Student: What chemical problem does this site pose? The target is ribosomal protein uL18 from Heliobacterium modesticaldum, and the binder is a nanobody.

Target: MIKKLDRDAARQKKHMRIRKRVKGTEERPRLCVFRSLNHIYAQVVNDVTGRTLVAASSLDGEFKAANVSGGNIEGAKKVGELIAKKALEKGIDKVVFDRGGYIYHGRIAALAEAAREAGLQF

Starting binder: QVQLQESGGGLVQPGGSLRLSCAASGDFLSIYRVGWYRQAPGHQRELVAVKTRKSEPYYTESVKGRFTISRDNARKMVYLQMNSLKPEDTAVYYCNADLRSEDDDGGDTEDYWGQGTQVTVSS

Predicted structure:
């Protein structure tokens, strides 16, 4: 029996391949995502300076006020909405999306679509 | 593809109103995001308002309560109603439309710009 791959290690290998073609700039920073069983995270990163410009997650106080789970589609939509609002408030309206080595489906796709609906361009 | 043409700019006194129009030709129904931007002399182009299909529009802080973005799908038009105009609103205003990339990996968007319309607010 072939040893089962560590899912996080496999995701990280996919993410390294994505990073070769998904590059954030100062004018169009990178919106990247990470998820765990019960939570989902997003941040907007300036890859030139290496700095995170804004971040949102299902651990935020603003998220908890919405009374939704970070482990499902509704929670992913809320984090997508939050990251987009924070970005727009800082004058960031255009990003390049980095799906973090995850398949564009489920919570990942829900987060991205909610961010687009809230006004981010990507 | 989409082509955009703004109109409705002009000279107006402080406190006045203007309605900017943006006529689109081509595949208007594929547009998921429309926006108005402005650029004053010596400044970078800035977002003024953005509207997607379902959410409440976003407005930059300096225009909240005074400006309203709207979209008319039947007429293929985007509008910016500007009320209570101030000298600080003087700028070239640009219409922007964004079509989602067919690439599901979050690749580059295809966006289109109009040529701009001048708005001048002075007594």
């Amino acid at each position: 029996m072939i040893k089962k791959l560590d899912r996080d290690a496999a995701r990280q290998k996919k993410h390294m391949r994505i990073r070769k073609r998904v590059k954030g700039t100062e004018e169009r920073p990178r919106l990247c995502v990470f998820r765990s069983l019960n939570h989902i995270y997003a941040q907007v990163v300036n890859d030139v300076t290496g700095r995170t410009l804004v971040a949102a997650s299902s651990l935020d106080g603003e998220f908890k006020a919405a009374n939704v789970s970070g482990g499902n589609i509704e929670g992913a939509k809320k984090v997508g909405e939050l990251i987009a609002k924070k970005a727009l408030e800082k004058g960031i309206d255009k990003v390049v999306f980095d799906r973090g080595g995850y398949i564009y489906h489920g919570r990942i796709a829900a987060l991205a679509e909610a961010a687009r609906e809230a006004g981010l361009q990507f | 593809q989409v082509q955009l043409q703004e109109s409705g700019g002009g000279l107006v006194q402080p406190g006045g109103s203007l309605r900017l129009s943006c006529a689109a030709s081509g595949d208007f129904l594929s547009i998921y995001r429309v926006g108005w931007y402005r650029q004053a002399p010596g400044h970078q182009r800035e977002l003024v308002a953005v509207k997607t299909r379902k959410s409440e529009p976003y407005y930059t802080e300096s225009v909240k309560g005074r400006f309203t973005i709207s979209r008319d799908n039947a007429r293929k038009m985007v509008y910016l109603q500007m009320n209570s105009l101030k000298p600080e609103d003087t700028a070239v205003y640009y219409c922007n439309a964004d079509l989602r990339s067919e690439d599901d990996d979050g690749g580059d968007t295809e966006d289109y710009w109009g040529q701009g319309t001048q708005v001048t607010v002075s007594s």

Tutor: Acidic and basic side chains lie close together across helices and loops, so a binder must satisfy both while pairing with exposed backbone. All structures and binding outcomes here are predictions from modelled complexes, not measurements. Numbering is sequential along each chain, with no antibody scheme.

At the start, binder Arg33 in CDR1 forms a salt bridge with target Asp93, and CDR2 hydrogen-bonds to target Glu117. CDR3 meets the target's Glu113, Lys94 and Gln121. Each variant is compared with the parent, the best design so far.

Student: What happens with R53N and D111L?

Tutor: The calculation strongly disfavors them, yielding no reliable pose. Binder Arg53 in CDR2 only grazes target Glu117, while Asp111 in CDR3 pairs with target Lys94 and hydrogen-bonds to Gln121. Leucine can do neither, a plausible cause, though the substitutions are not separated.

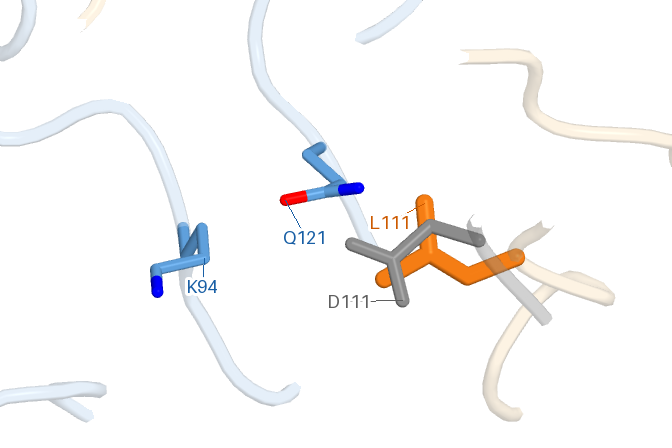
D111L beside target Lys94 and Gln121, with the old side chain gray, the new one orange and target residues blue. Throughout, dashed lines are the polar contacts of just the one model drawn; the text counts only contacts that most of the models share.

Student: And D111E?

Tutor: It is expected to enhance affinity, and becomes the parent. Binder Glu111 gives up the hydrogen bond to target Gln121 but forms salt bridges with both Lys94 and Arg28. The binder's framework Tyr37 also gains a hydrogen bond to target Lys94. The extra methylene may place the charge better.

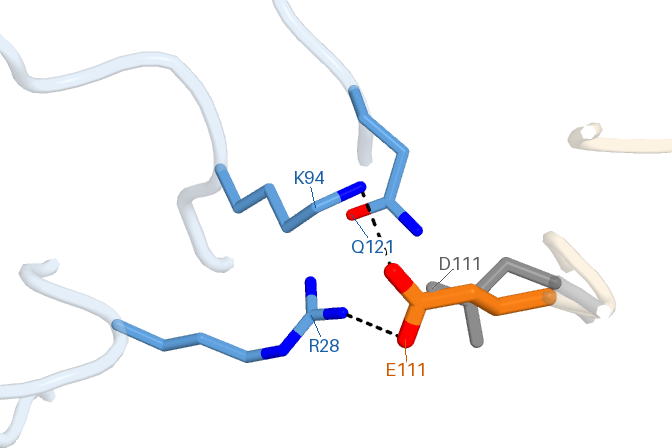
D111E with target Arg28, Lys94 and Gln121, the old binder overlaid on the new pose.

Student: What about T52V with S55K?

Tutor: This is a far poorer predicted binder, with no dependable pose. In CDR2, Thr52 and Ser55 both hydrogen-bond to the side chain and backbone of target Glu117. Valine lacks the hydroxyl, and lysine, despite its complementary charge, is probably too long for this close arrangement.

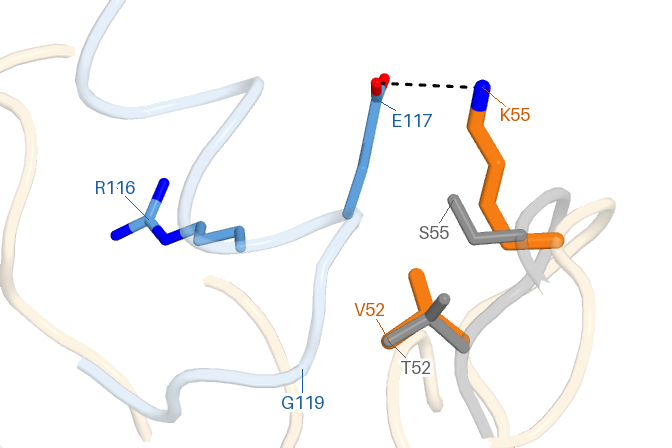
T52V and S55K near target Arg116, Glu117 and Gly119.

Student: How do V50T and S55T fare?

Tutor: They are expected to hurt greatly, and the pose becomes uncertain. Binder Val50 in CDR2 merely brushes target Gly119. Threonine at 55 keeps a hydroxyl, but its methyl might crowd target Glu117. Alternatively, a polar residue at 50 might disturb the nanobody itself.

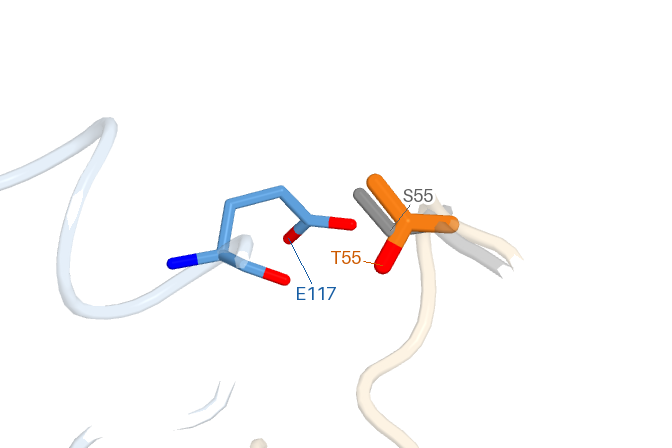
S55T beside target Glu117, overlaid on the parent's pose.

Student: What do Y32Q and R33I do in CDR1?

Tutor: The modelled interface deteriorates sharply, leaving no credible pose. Binder Tyr32 makes only glancing contacts, whereas Arg33 pairs with target Asp93, hydrogen-bonds to the Gly119 backbone and rests against Gln121. Isoleucine cannot supply those polar interactions, making it the likelier culprit.

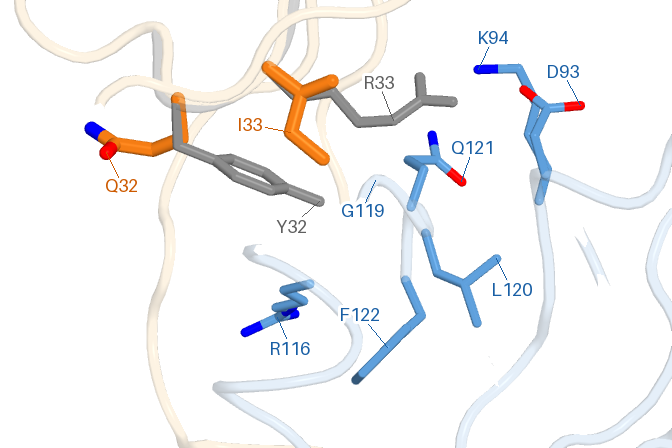
R33I and Y32Q around target Asp93, Gly119 and Gln121, overlaid on the parent's pose.

Student: And R33H with D105L?

Tutor: They are heavily disfavored by the calculation, again without a trustworthy pose. Histidine is shorter than arginine and mostly uncharged, so it probably cannot span target Asp93 and Gly119. Replacing CDR3's Asp105, which lies against target Tyr104, may also contribute.

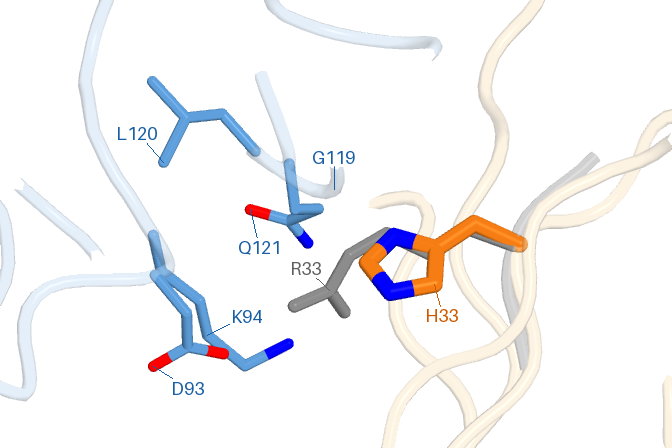
R33H near target Asp93, Gly119 and Gln121, overlaid on the parent's pose.

Student: What of D104Y and E111F in CDR3?

Tutor: They are expected to reduce affinity greatly. Binder Tyr104 lies against target Arg116, where aspartate made a salt bridge. Binder Phe111 contacts target Lys94 and Gln121 but cannot pair with Lys94 or Arg28. Binder Arg33 also loses its bridge to target Asp93. Aromatic contact apparently fails to replace these charge pairs.

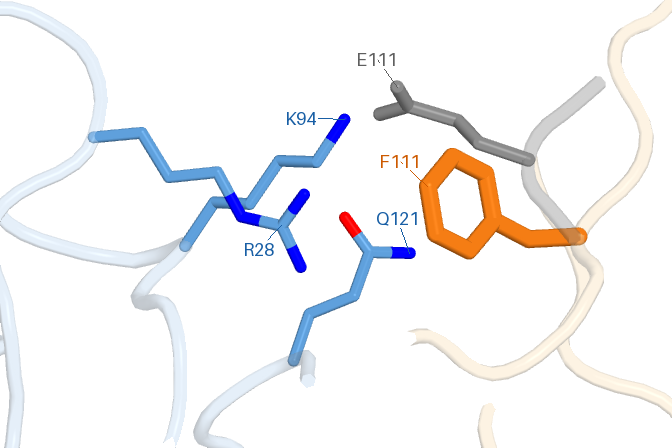
E111F with target Arg28, Lys94 and Gln121.

Student: And D105Y alone?

Tutor: Predicted binding is essentially unchanged, so the parent stays. Binder residue 105 trades contact with target Tyr104 for contact with Arg21, and binder Asn96 loses a hydrogen bond to target Lys94. This position seems tolerant in this parent.

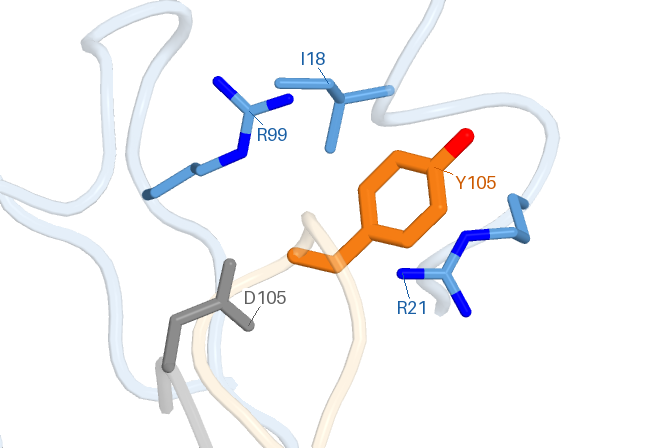
D105Y with target Ile18, Arg21 and Arg99, the old binder overlaid on the new pose.

Student: What about D104S with D108Y?

Tutor: The modelled interface improves, and both substitutions join the parent. Binder Ser104 surrenders the salt bridge to target Arg116 and just grazes target Tyr104. Binder residue 108 exchanges faint contact with target Arg116 for faint contact with Phe122. These contacts do not explain the gain.

CDR3 may settle differently: in this model, binder Asp105 pairs with target Arg21 and Arg99, while binder Glu111 engages target Lys94 and Gln121 without the Arg28 bridge.

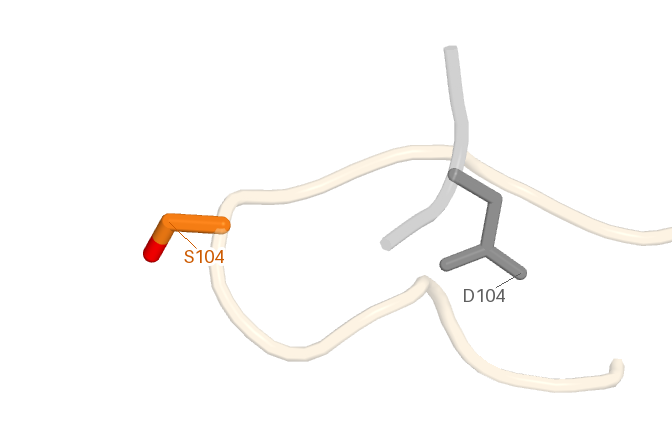
D104S, with the old binder overlaid on the new pose and no target residue near enough to draw.

Student: How about R100Y with E111D?

Tutor: That makes a poorer predicted binder. In CDR3, Tyr100 hydrogen-bonds to target Arg116 and removes the like-charge encounter there, but forfeits arginine's salt bridge to Glu113. Binder Asp111 keeps target Lys94 and loses Gln121. Either loss could matter.

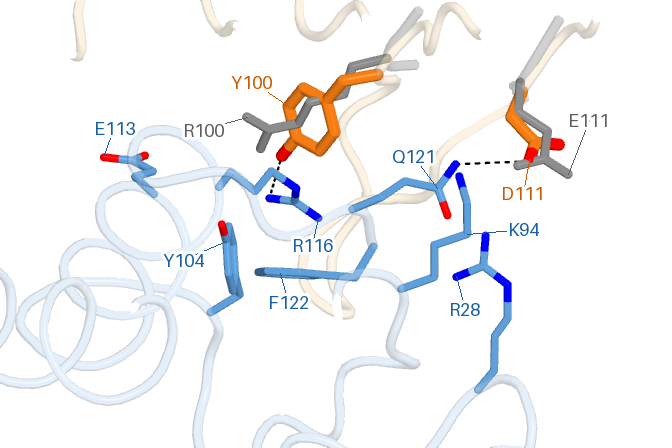
R100Y and E111D with target Lys94, Glu113, Arg116 and Gln121.

Student: And D98Q with D105Q?

Tutor: The pair is expected to hurt. In CDR3, Gln98 still touches target Gln121 but lacks aspartate's hydrogen bond to it. Neutral Gln105 loses the salt bridges to target Arg21 and Arg99.

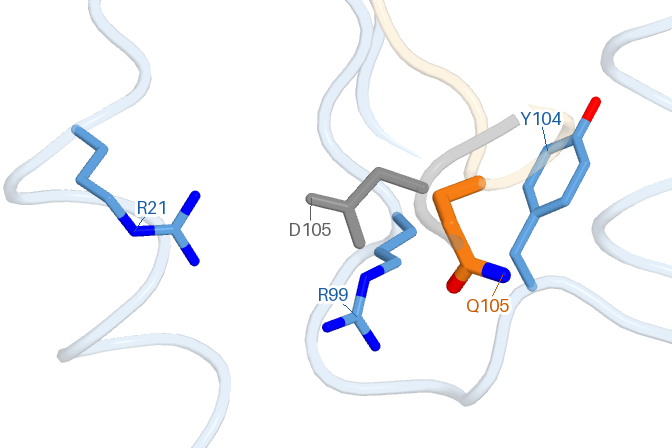
D105Q near target Arg21, Arg99 and Tyr104.

Student: What does D98Q do by itself?

Tutor: It is disfavored by the calculation, so it can do harm without D105Q. The hydrogen bond to target Gln121 again disappears, as does that from binder Tyr37 to target Lys94. A short carboxylate seems better placed to accept a bond from Gln121 than a longer amide.

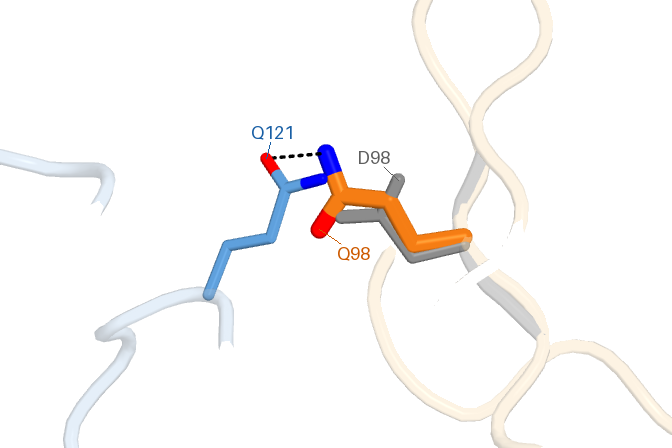
D98Q beside target Gln121.

Student: What about R33F with S55R?

Tutor: A large drop in affinity is expected, and no convincing pose emerges. Binder Phe33 has no polar group for target Asp93 or Gly119, and binder Arg55 puts a bulky side chain where serine fits closely against target Glu117. Either might suffice.

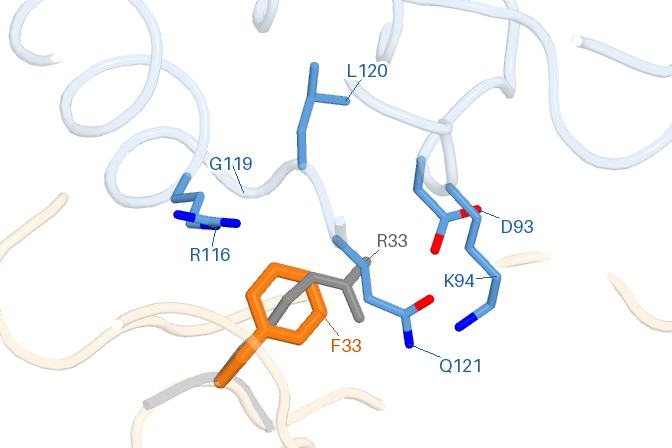
R33F near target Asp93, Gly119 and Gln121, overlaid on the parent's pose.

Student: And R33S with G106M?

Tutor: The calculation strongly disfavors this variant and cannot place it reliably. Serine at binder position 33 is probably too short to reach target Asp93. In CDR3, Gly106 hydrogen-bonds through its backbone to target Arg116, and adding a side chain may disrupt that geometry.

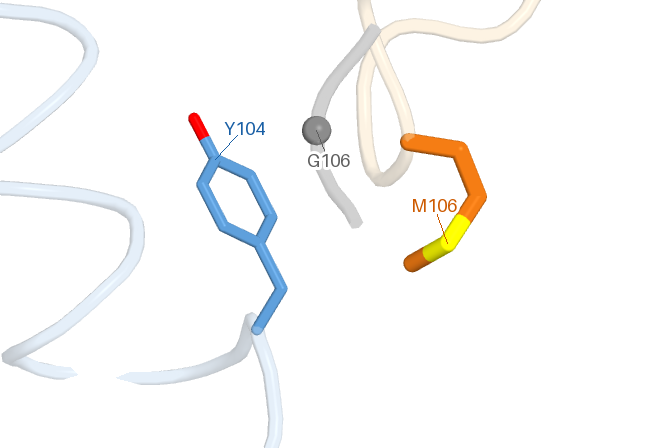
G106M near target Tyr104, overlaid on the parent's pose.

Student: What happens with Y32D and G106L?

Tutor: The modelled interface deteriorates badly. Binder Asp32 makes no lasting target contact, where tyrosine made light ones. Binder Leu106 skims target Phe97 and loses the backbone bond to Arg116, and binder Asp105 releases target Arg21. The loop may need glycine's flexibility, though losing Tyr32 could also count.

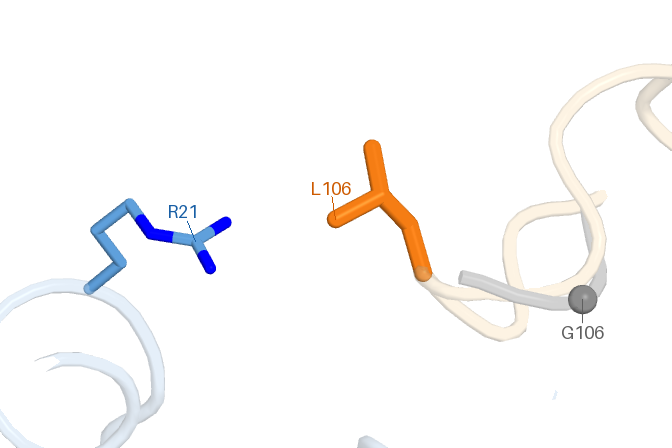
G106L near target Arg21, the old binder overlaid on the new pose.

Student: And K54R with E111D?

Tutor: They are expected to reduce affinity. In CDR2, Arg54 retains the backbone hydrogen bond to target Glu117 but loses lysine's snug contact with it. Binder Asp111 preserves the interactions with target Lys94 and Gln121, so the contacts explain little.

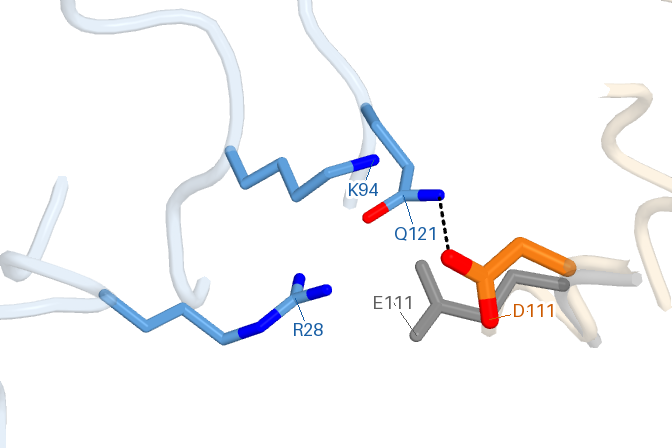
E111D with target Arg28, Lys94 and Gln121.

Student: What about G106P with E111D?

Tutor: This is a poorer predicted binder. Binder Pro106 nestles against target Phe97, Tyr104 and Phe122, yet the backbone bond to Arg116 goes, along with binder Asp105's bridge to target Arg21. Binder Asp111 still engages target Lys94 and Gln121. Proline may constrain the loop unhelpfully, but its effect is not isolated.

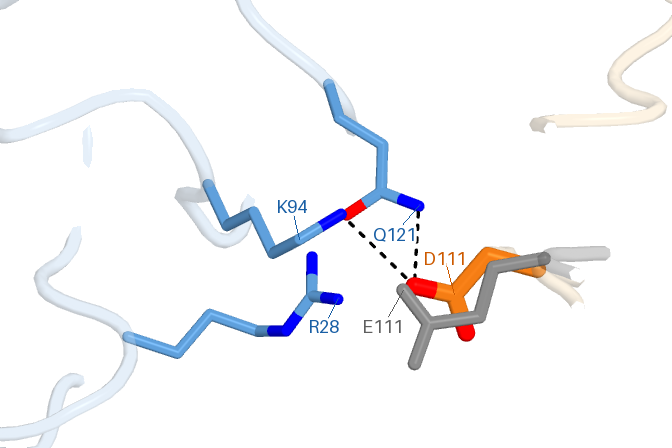
E111D beside target Arg28, Lys94 and Gln121.

Student: Which design comes out best overall?

Tutor: The one carrying D104S, D108Y and D111E, a far better predicted binder than the start, with a confidently modelled interface.

Final binder: QVQLQESGGGLVQPGGSLRLSCAASGDFLSIYRVGWYRQAPGHQRELVAVKTRKSEPYYTESVKGRFTISRDNARKMVYLQMNSLKPEDTAVYYCNADLRSEDSDGGYTEEYWGQGTQVTVSS

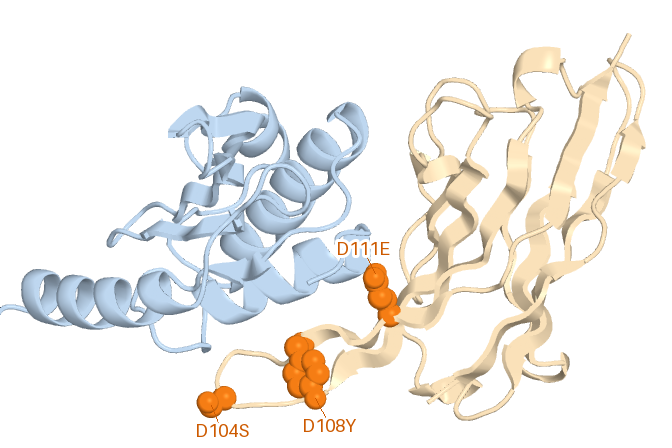
The final complex, with the target pale blue, the binder pale orange and side chains differing from the start as orange spheres.

Student: So what does this target want from a binder?

Tutor: The predictions favor precisely placed polar groups. On the binder, that means arginine at 33 for target Asp93 and Gly119, and small hydroxyl residues at 52 and 55 for target Glu117. Binder Tyr37 and Tyr58 add hydrogen bonds to target Asp93 and the Leu88 backbone, respectively, though neither is varied.

In CDR3, they favor aspartate at 98 for target Gln121, arginine at 100 for Glu113, glycine at 106 for Arg116, and glutamate over aspartate at 111 for Lys94. Serine at 104 and tyrosine at 108 are favored as a pair, with Asp105 then meeting target Arg21 and Arg99.

They argue against hydrophobic residues at 111, a larger side chain at 55, and replacing binder Arg33 or Gly106, although that evidence comes from paired substitutions.